Client: The target is a LytTR family transcriptional regulator from Dyadobacter luteus, possibly just one domain of it.

Its sequence is: MGRTIFLSPDMITFMEGEGNYTYIYTTSGKKYLVSKTLKSLAMNLDSDFVRVHKSYLVNTKYVVERIEEERTLKMSCGKEVSISRRKMKEITGILDHADISATA

The starting minibinder is: MSLRRKELYKLFMYYDSFMRTAANALDGPIEEVNYYSDIGKLVKSKLKSLGYTDDDLQEAYDYIEKNNINVPSDKKTEEEVEAVKKLVQ

Structure prediction before any mutation:
Amino acid sequence: MGRTIFLSPDMITFMEGEGNYTYIYTTSGKKYLVSKTLKSLAMNLDSDFVRVHKSYLVNTKYVVERIEEERTLKMSCGKEVSISRRKMKEITGILDHADISATA
Amino acid sequence: MSLRRKELYKLFMYYDSFMRTAANALDGPIEEVNYYSDIGKLVKSKLKSLGYTDDDLQEAYDYIEKNNINVPSDKKTEEEVEAVKKLVQ
Repeated sequence: MGRTIFLSPDMITFMEGEGNYTYIYTTSGKKYLVSKTLKSLAMNLDSDFVRVHKSYLVNTKYVVERIEEERTLKMSCGKEVSISRRKMKEITGILDHADISATA
Repeated sequence: MSLRRKELYKLFMYYDSFMRTAANALDGPIEEVNYYSDIGKLVKSKLKSLGYTDDDLQEAYDYIEKNNINVPSDKKTEEEVEAVKKLVQ
């Protein structure tokens, strides 16, 4: 059983699943590992969080670049996150709506 | 229990133990989280190289939880770390 932490969703850039554990990447650059599955954590997050890969849940507020030919998102924290091939079309549509306001 | 299942559960315990140690490093430096979780992932990689699937790993996790098996989560000594690294070479 991991320790309890309190993180505002606005602090989270993305999450990375690792079996029954999840890494949480934050805007401050801190990285946490919690003993909860990505699926379990996703249940309590709003629609700004998008599951782009079996292992990645991204906060769309913090996507800064889309590298479509590599199926990759660059996050504001500097990390690159892969988009699954199957989900690419769906994710592109979602990001186009969010990215319209953030392209500048 | 088969010898293959004994191997799976033994190696999975090392993996899970290091992951729990990494999770307990919440107030420590981020390098400590990475250090322990990276060693845990080496054990997971070894399990995969031996042919174990994600379903096998989930079976081991469920077995541990169902039977309330204690998985050590305290900090590891340098000797424990090196022993596990050698085990998974």

What is the site like?

Consultant: It is a surface of strands and adjoining loops. The target offers aromatic and hydrophobic side chains at Y21, Y23, Y32 and L33, charges at R3, E18 and K31, and an amide at N20. All structures and binding effects here are computed, and none of these binders has been made or tested. Each design is compared with the parent sequence, meaning the best so far.

Client: What does Q58K do in the binder's third helix?

Consultant: Predicted binding is sharply reduced. Q58 hydrogen-bonds to target N20, and with lysine the binder has no reliable placement. An amide can both donate and accept hydrogen bonds, which may suit N20 better than a charged donor.

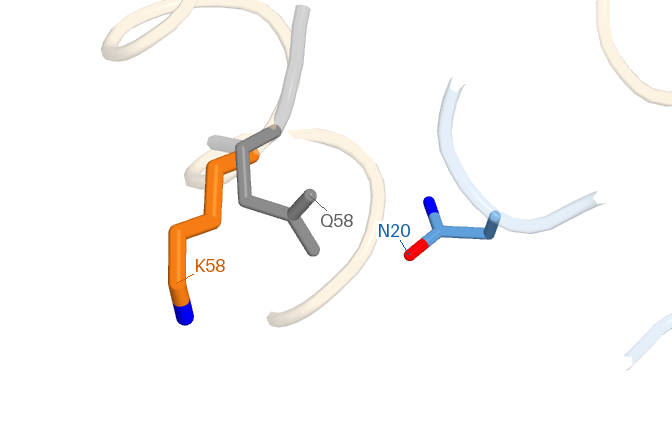
Q58K beside target N20, with the old side chain gray, the new one orange and target residues blue. Each close-up shows one of several predicted models, with close polar atoms joined by dashes; the description keeps to bonds found in a majority of the models.

Client: And M19L, in the first helix?

Consultant: It comes out behind in the prediction. M19 rests against target Y21 and L33. Leucine keeps both and adds E18, while binder D16 gains packing against Y21 and binder R20 loses it. A branched side chain may fit less comfortably than flexible methionine.

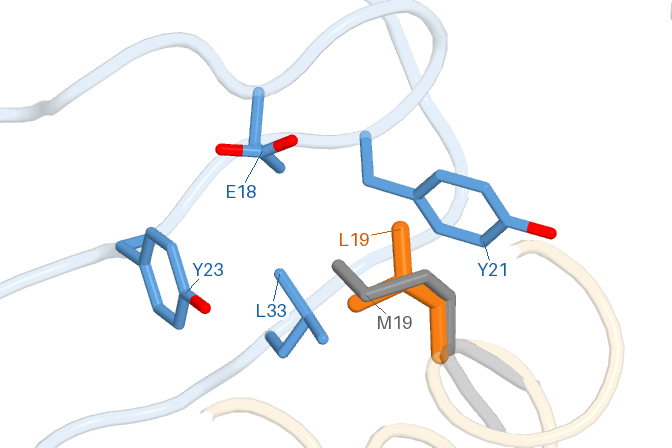
M19L with target E18, Y21, Y23 and L33.

Client: What about N24S, further along that helix?

Consultant: Predicted binding is essentially unchanged. N24 only grazes target M1 and R3, and serine makes no consistent contact, so there seems little to lose.

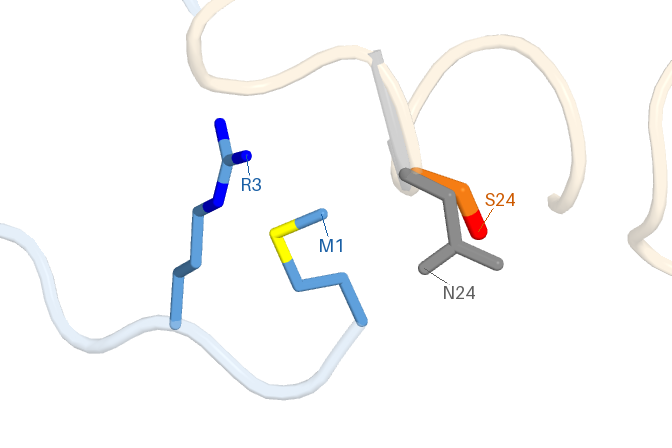
N24S near target M1 and R3.

Client: How does M19Q fare?

Consultant: The modelled interface deteriorates severely, leaving no dependable binding arrangement. Glutamine is about as long as methionine but puts a polar amide against target Y21 and L33. Taken with leucine, this suggests that both hydrophobicity and shape matter.

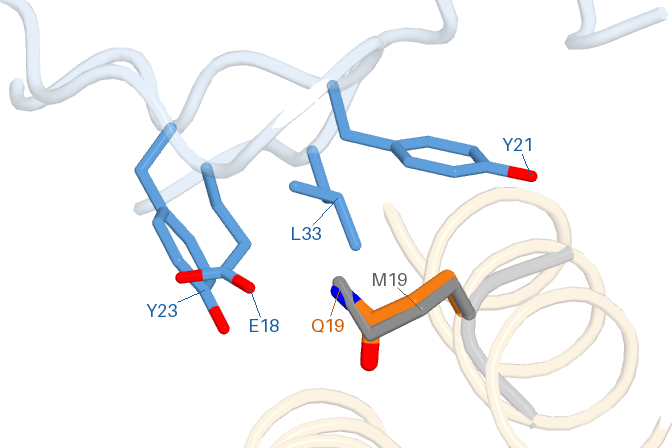
M19Q laid onto the earlier design's pose, with target E18, Y21, Y23 and L33.

Client: What happens with K41Q in the second helix?

Consultant: This design falls far behind in the prediction. K41 lies against target E18 and Y23, whereas the glutamine variant cannot be placed with confidence. Losing a positive charge beside acidic E18 is a plausible cause.

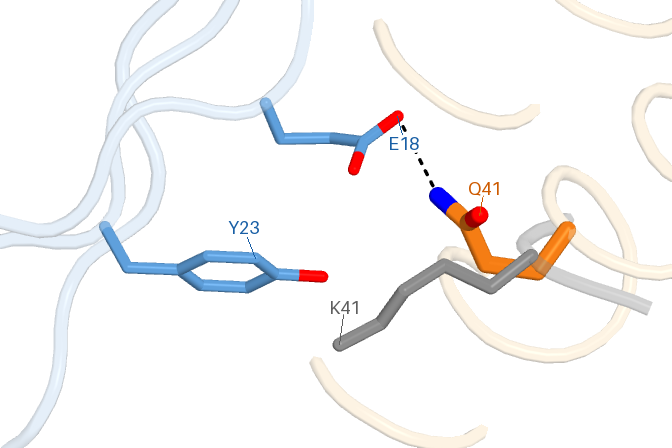
K41Q with target E18 and Y23.

Client: And L26M, in the loop between the first two helices?

Consultant: Predicted binding is reduced. L26 nestles against target R3, I5 and Y32, but with methionine the binder's position becomes uncertain. Hydrophobicity alone is apparently not enough here.

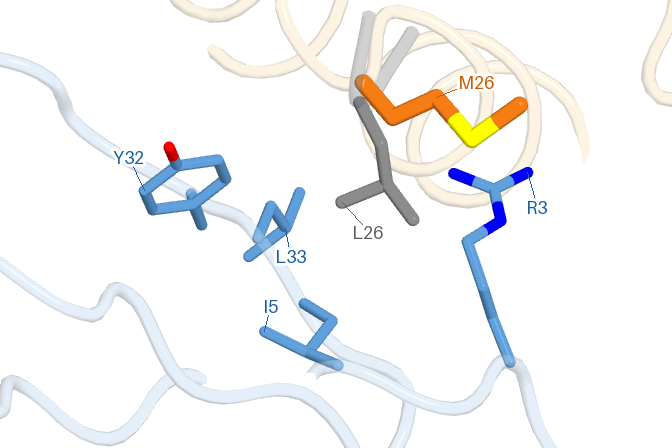
L26M with target R3, I5, Y32 and L33.

Client: What about L26F?

Consultant: The modelled interface deteriorates. Phenylalanine retains target R3 and Y32 but loses I5, although binder A23 now meets target L33. The ring may be too bulky for this spot.

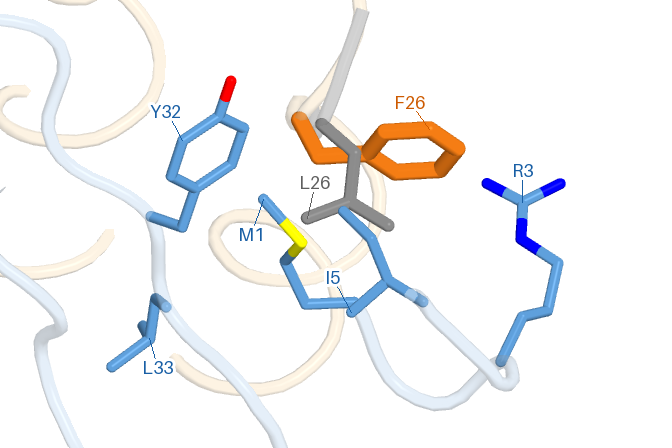
L26F with target M1, R3, I5, Y32 and L33.

Client: What does S37G do in the second helix?

Consultant: It reduces predicted binding. S37 both hydrogen-bonds to target Y23 and sits snugly against it, while glycine hardly reaches it. Binder A23 again picks up target L33, but that seems not to offset the missing hydroxyl. Glycine also tends to destabilize helices.

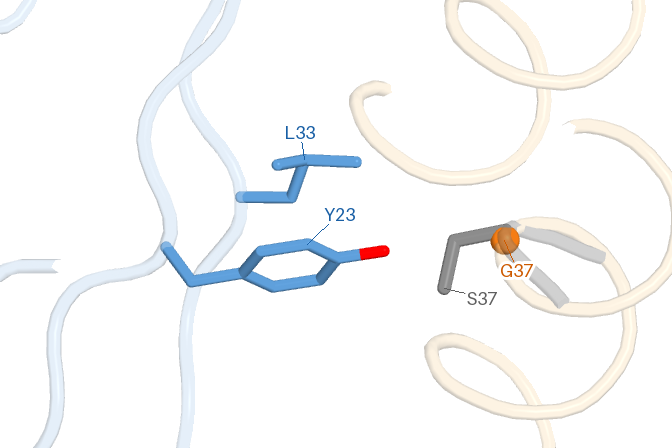
S37G with target Y23 and L33.

Client: And S37Q?

Consultant: Predicted binding is greatly reduced, and no trustworthy pose emerges. Glutamine can form hydrogen bonds too, but is probably too long to replace serine so close to target Y23.

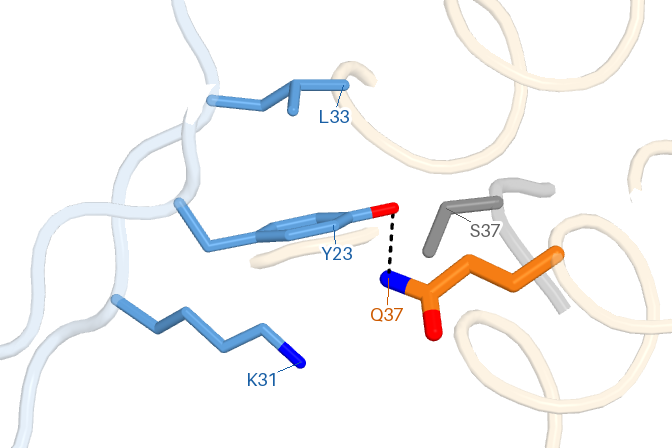
S37Q with target Y23, K31 and L33.

Client: How does L26P fare?

Consultant: It comes out ahead in the prediction and becomes the parent sequence. Proline gives up leucine's contacts with target I5 and Y32 and only brushes R3. Binder A23 gains target L33, while binder R20 loses its packing against target Y21. These contacts don't explain the gain, particularly as the A23 contact also appears with L26F. Proline may hold the loop in a useful shape, which methionine and phenylalanine would not enforce.

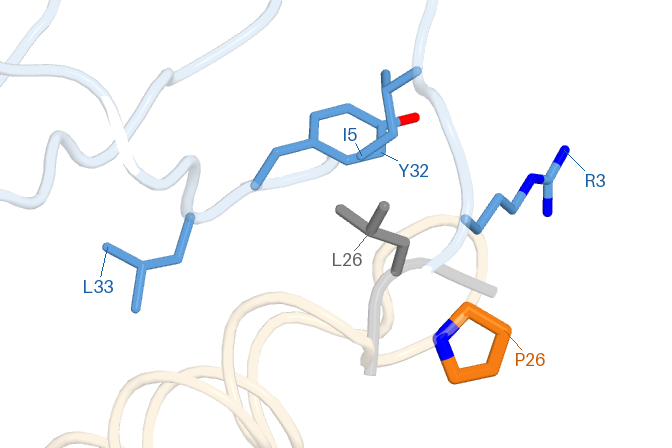
L26P with target R3, I5, Y32 and L33.

Client: What about A23S, in the first helix?

Consultant: The prediction stays about level. Serine touches target L33 just as alanine does, and its hydroxyl brings no new hydrogen bond to the target. The parent sequence keeps alanine.

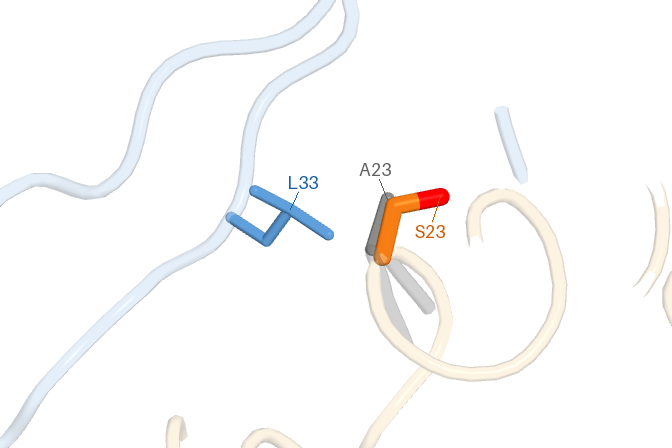
A23S beside target L33.

Client: And D27N, in the loop?

Consultant: Predicted binding is virtually unchanged. D27 forms a salt bridge with target R3, whereas asparagine only skims R3 and Y32. The bridge seems to contribute little, perhaps because water competes for both charges. Aspartate stays.

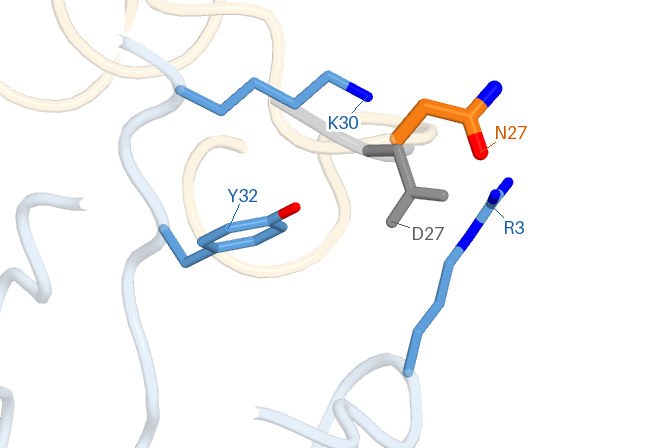
D27N with target R3, K30 and Y32.

Client: What does D16N do in the first helix?

Consultant: The modelled interface improves, so this mutation joins L26P in the parent sequence. D16 already hydrogen-bonds to target Y21. Asparagine keeps that interaction and adds a hydrogen bond involving the backbone, while binder R20 now hydrogen-bonds to Y21 and leans on it again. The amide can donate as well as accept, which may let this cluster fit together better.

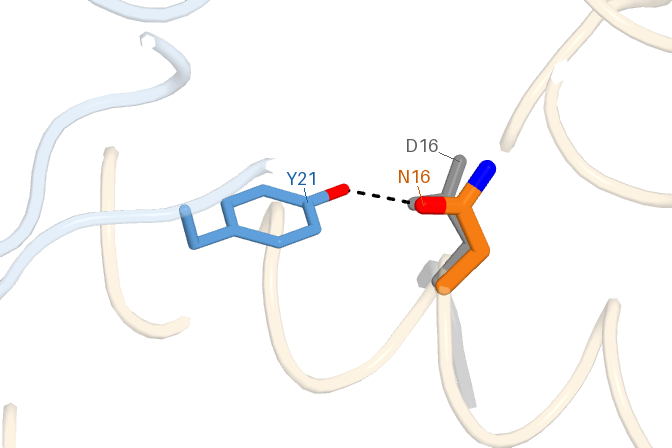
D16N beside target Y21.

Client: And I30T, in the second helix?

Consultant: Predicted binding is improved, and the mutation is carried forward. I30 simply lies against target K31. Threonine preserves that contact and hydrogen-bonds to the K31 backbone. It is branched like isoleucine, but its hydroxyl can satisfy a polar backbone group, which probably accounts for the gain.

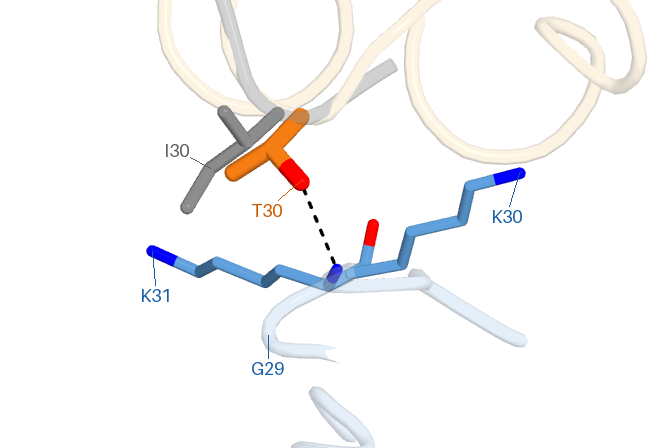
I30T with target G29, K30 and K31.

Client: What about V33F, one turn along?

Consultant: The modelled interface deteriorates drastically. V33 fits against target Y23 and Y32, while phenylalanine meets Y23, K31 and L33. Binder T30 loses both its hydrogen bond and its packing with target K31, and binder N34 loses its hydrogen bond to K31 too. The large ring appears to push these neighbours away from their partner.

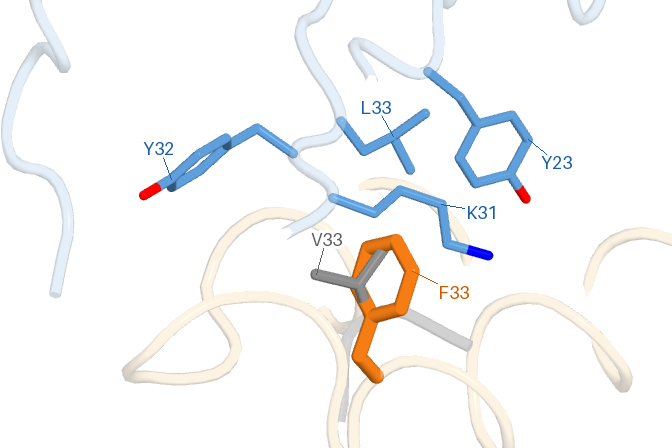
V33F with target Y23, K31, Y32 and L33.

Client: How does K41E fare?

Consultant: It comes out behind the parent sequence in the prediction. Lysine lies against target E18, and glutamate brings a like charge close to it. The new side chain touches and hydrogen-bonds to target Y23, but binder V33 loses its own Y23 contact. Neutral glutamine fares badly too, so the missing lysine is probably a better explanation than repulsion alone.

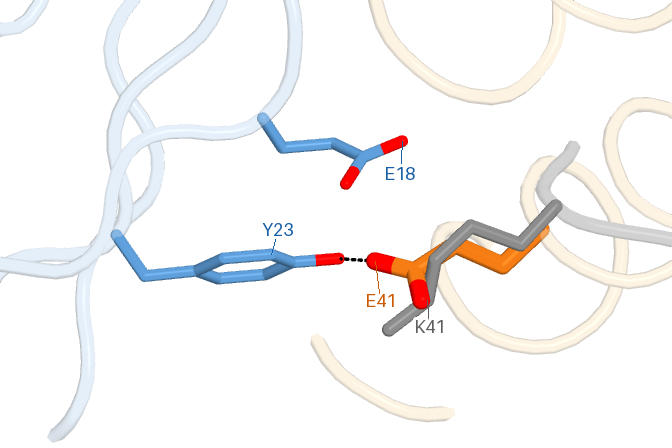
K41E with target E18 and Y23.

Client: And A23V?

Consultant: Predicted binding is about the same, so alanine remains. Valine extends the contact from target L33 to Y21 and V34, but binder N16 loses its backbone-mediated hydrogen bond with Y21. The two effects may cancel.

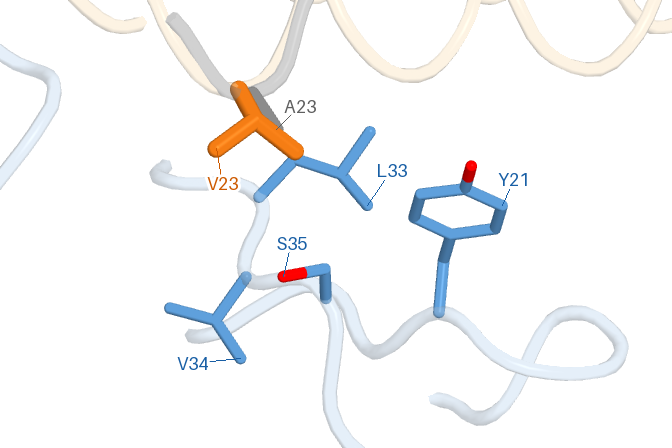
A23V with target Y21, L33, V34 and S35.

Client: Which design is best overall?

Consultant: The one combining L26P, D16N and I30T. Its predicted binding is greatly improved over the start, and its interface is modelled with confidence. In that model, binder A25 and P26 also make backbone hydrogen bonds with target R3.

Its sequence is: MSLRRKELYKLFMYYNSFMRTAANAPDGPTEEVNYYSDIGKLVKSKLKSLGYTDDDLQEAYDYIEKNNINVPSDKKTEEEVEAVKKLVQ

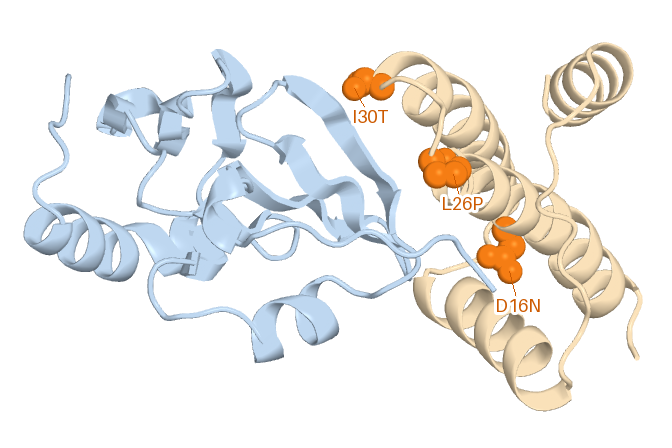
The whole final complex, with the target pale blue, the binder pale orange and side chains that differ from the start as orange spheres.

Client: What does this target want from a binder?

Consultant: In the first helix, the predictions favor flexible, hydrophobic M19 against target Y21 and L33, with an amide at binder position 16 bonding to Y21 alongside R20. In the loop they favor proline at 26. The second helix does best with compact side chains: T30 bonding to the target K31 backbone, V33 against target Y23 and Y32, and S37 bonding to Y23. Beside target E18 they favor positive K41, and beside target N20, the amide of Q58.

Binder Y15 and K44 also engage target E18, binder N34 bonds to target K31, and binder Y61 rests on target N20, though no mutation probes these. Binder positions 23, 24 and 27 tolerate the modest changes tried.

The predictions argue against leucine or glutamine at 19, methionine or phenylalanine at 26, a bulky ring at 33, removing or lengthening the side chain at 37, losing the positive charge at 41, and lysine at 58.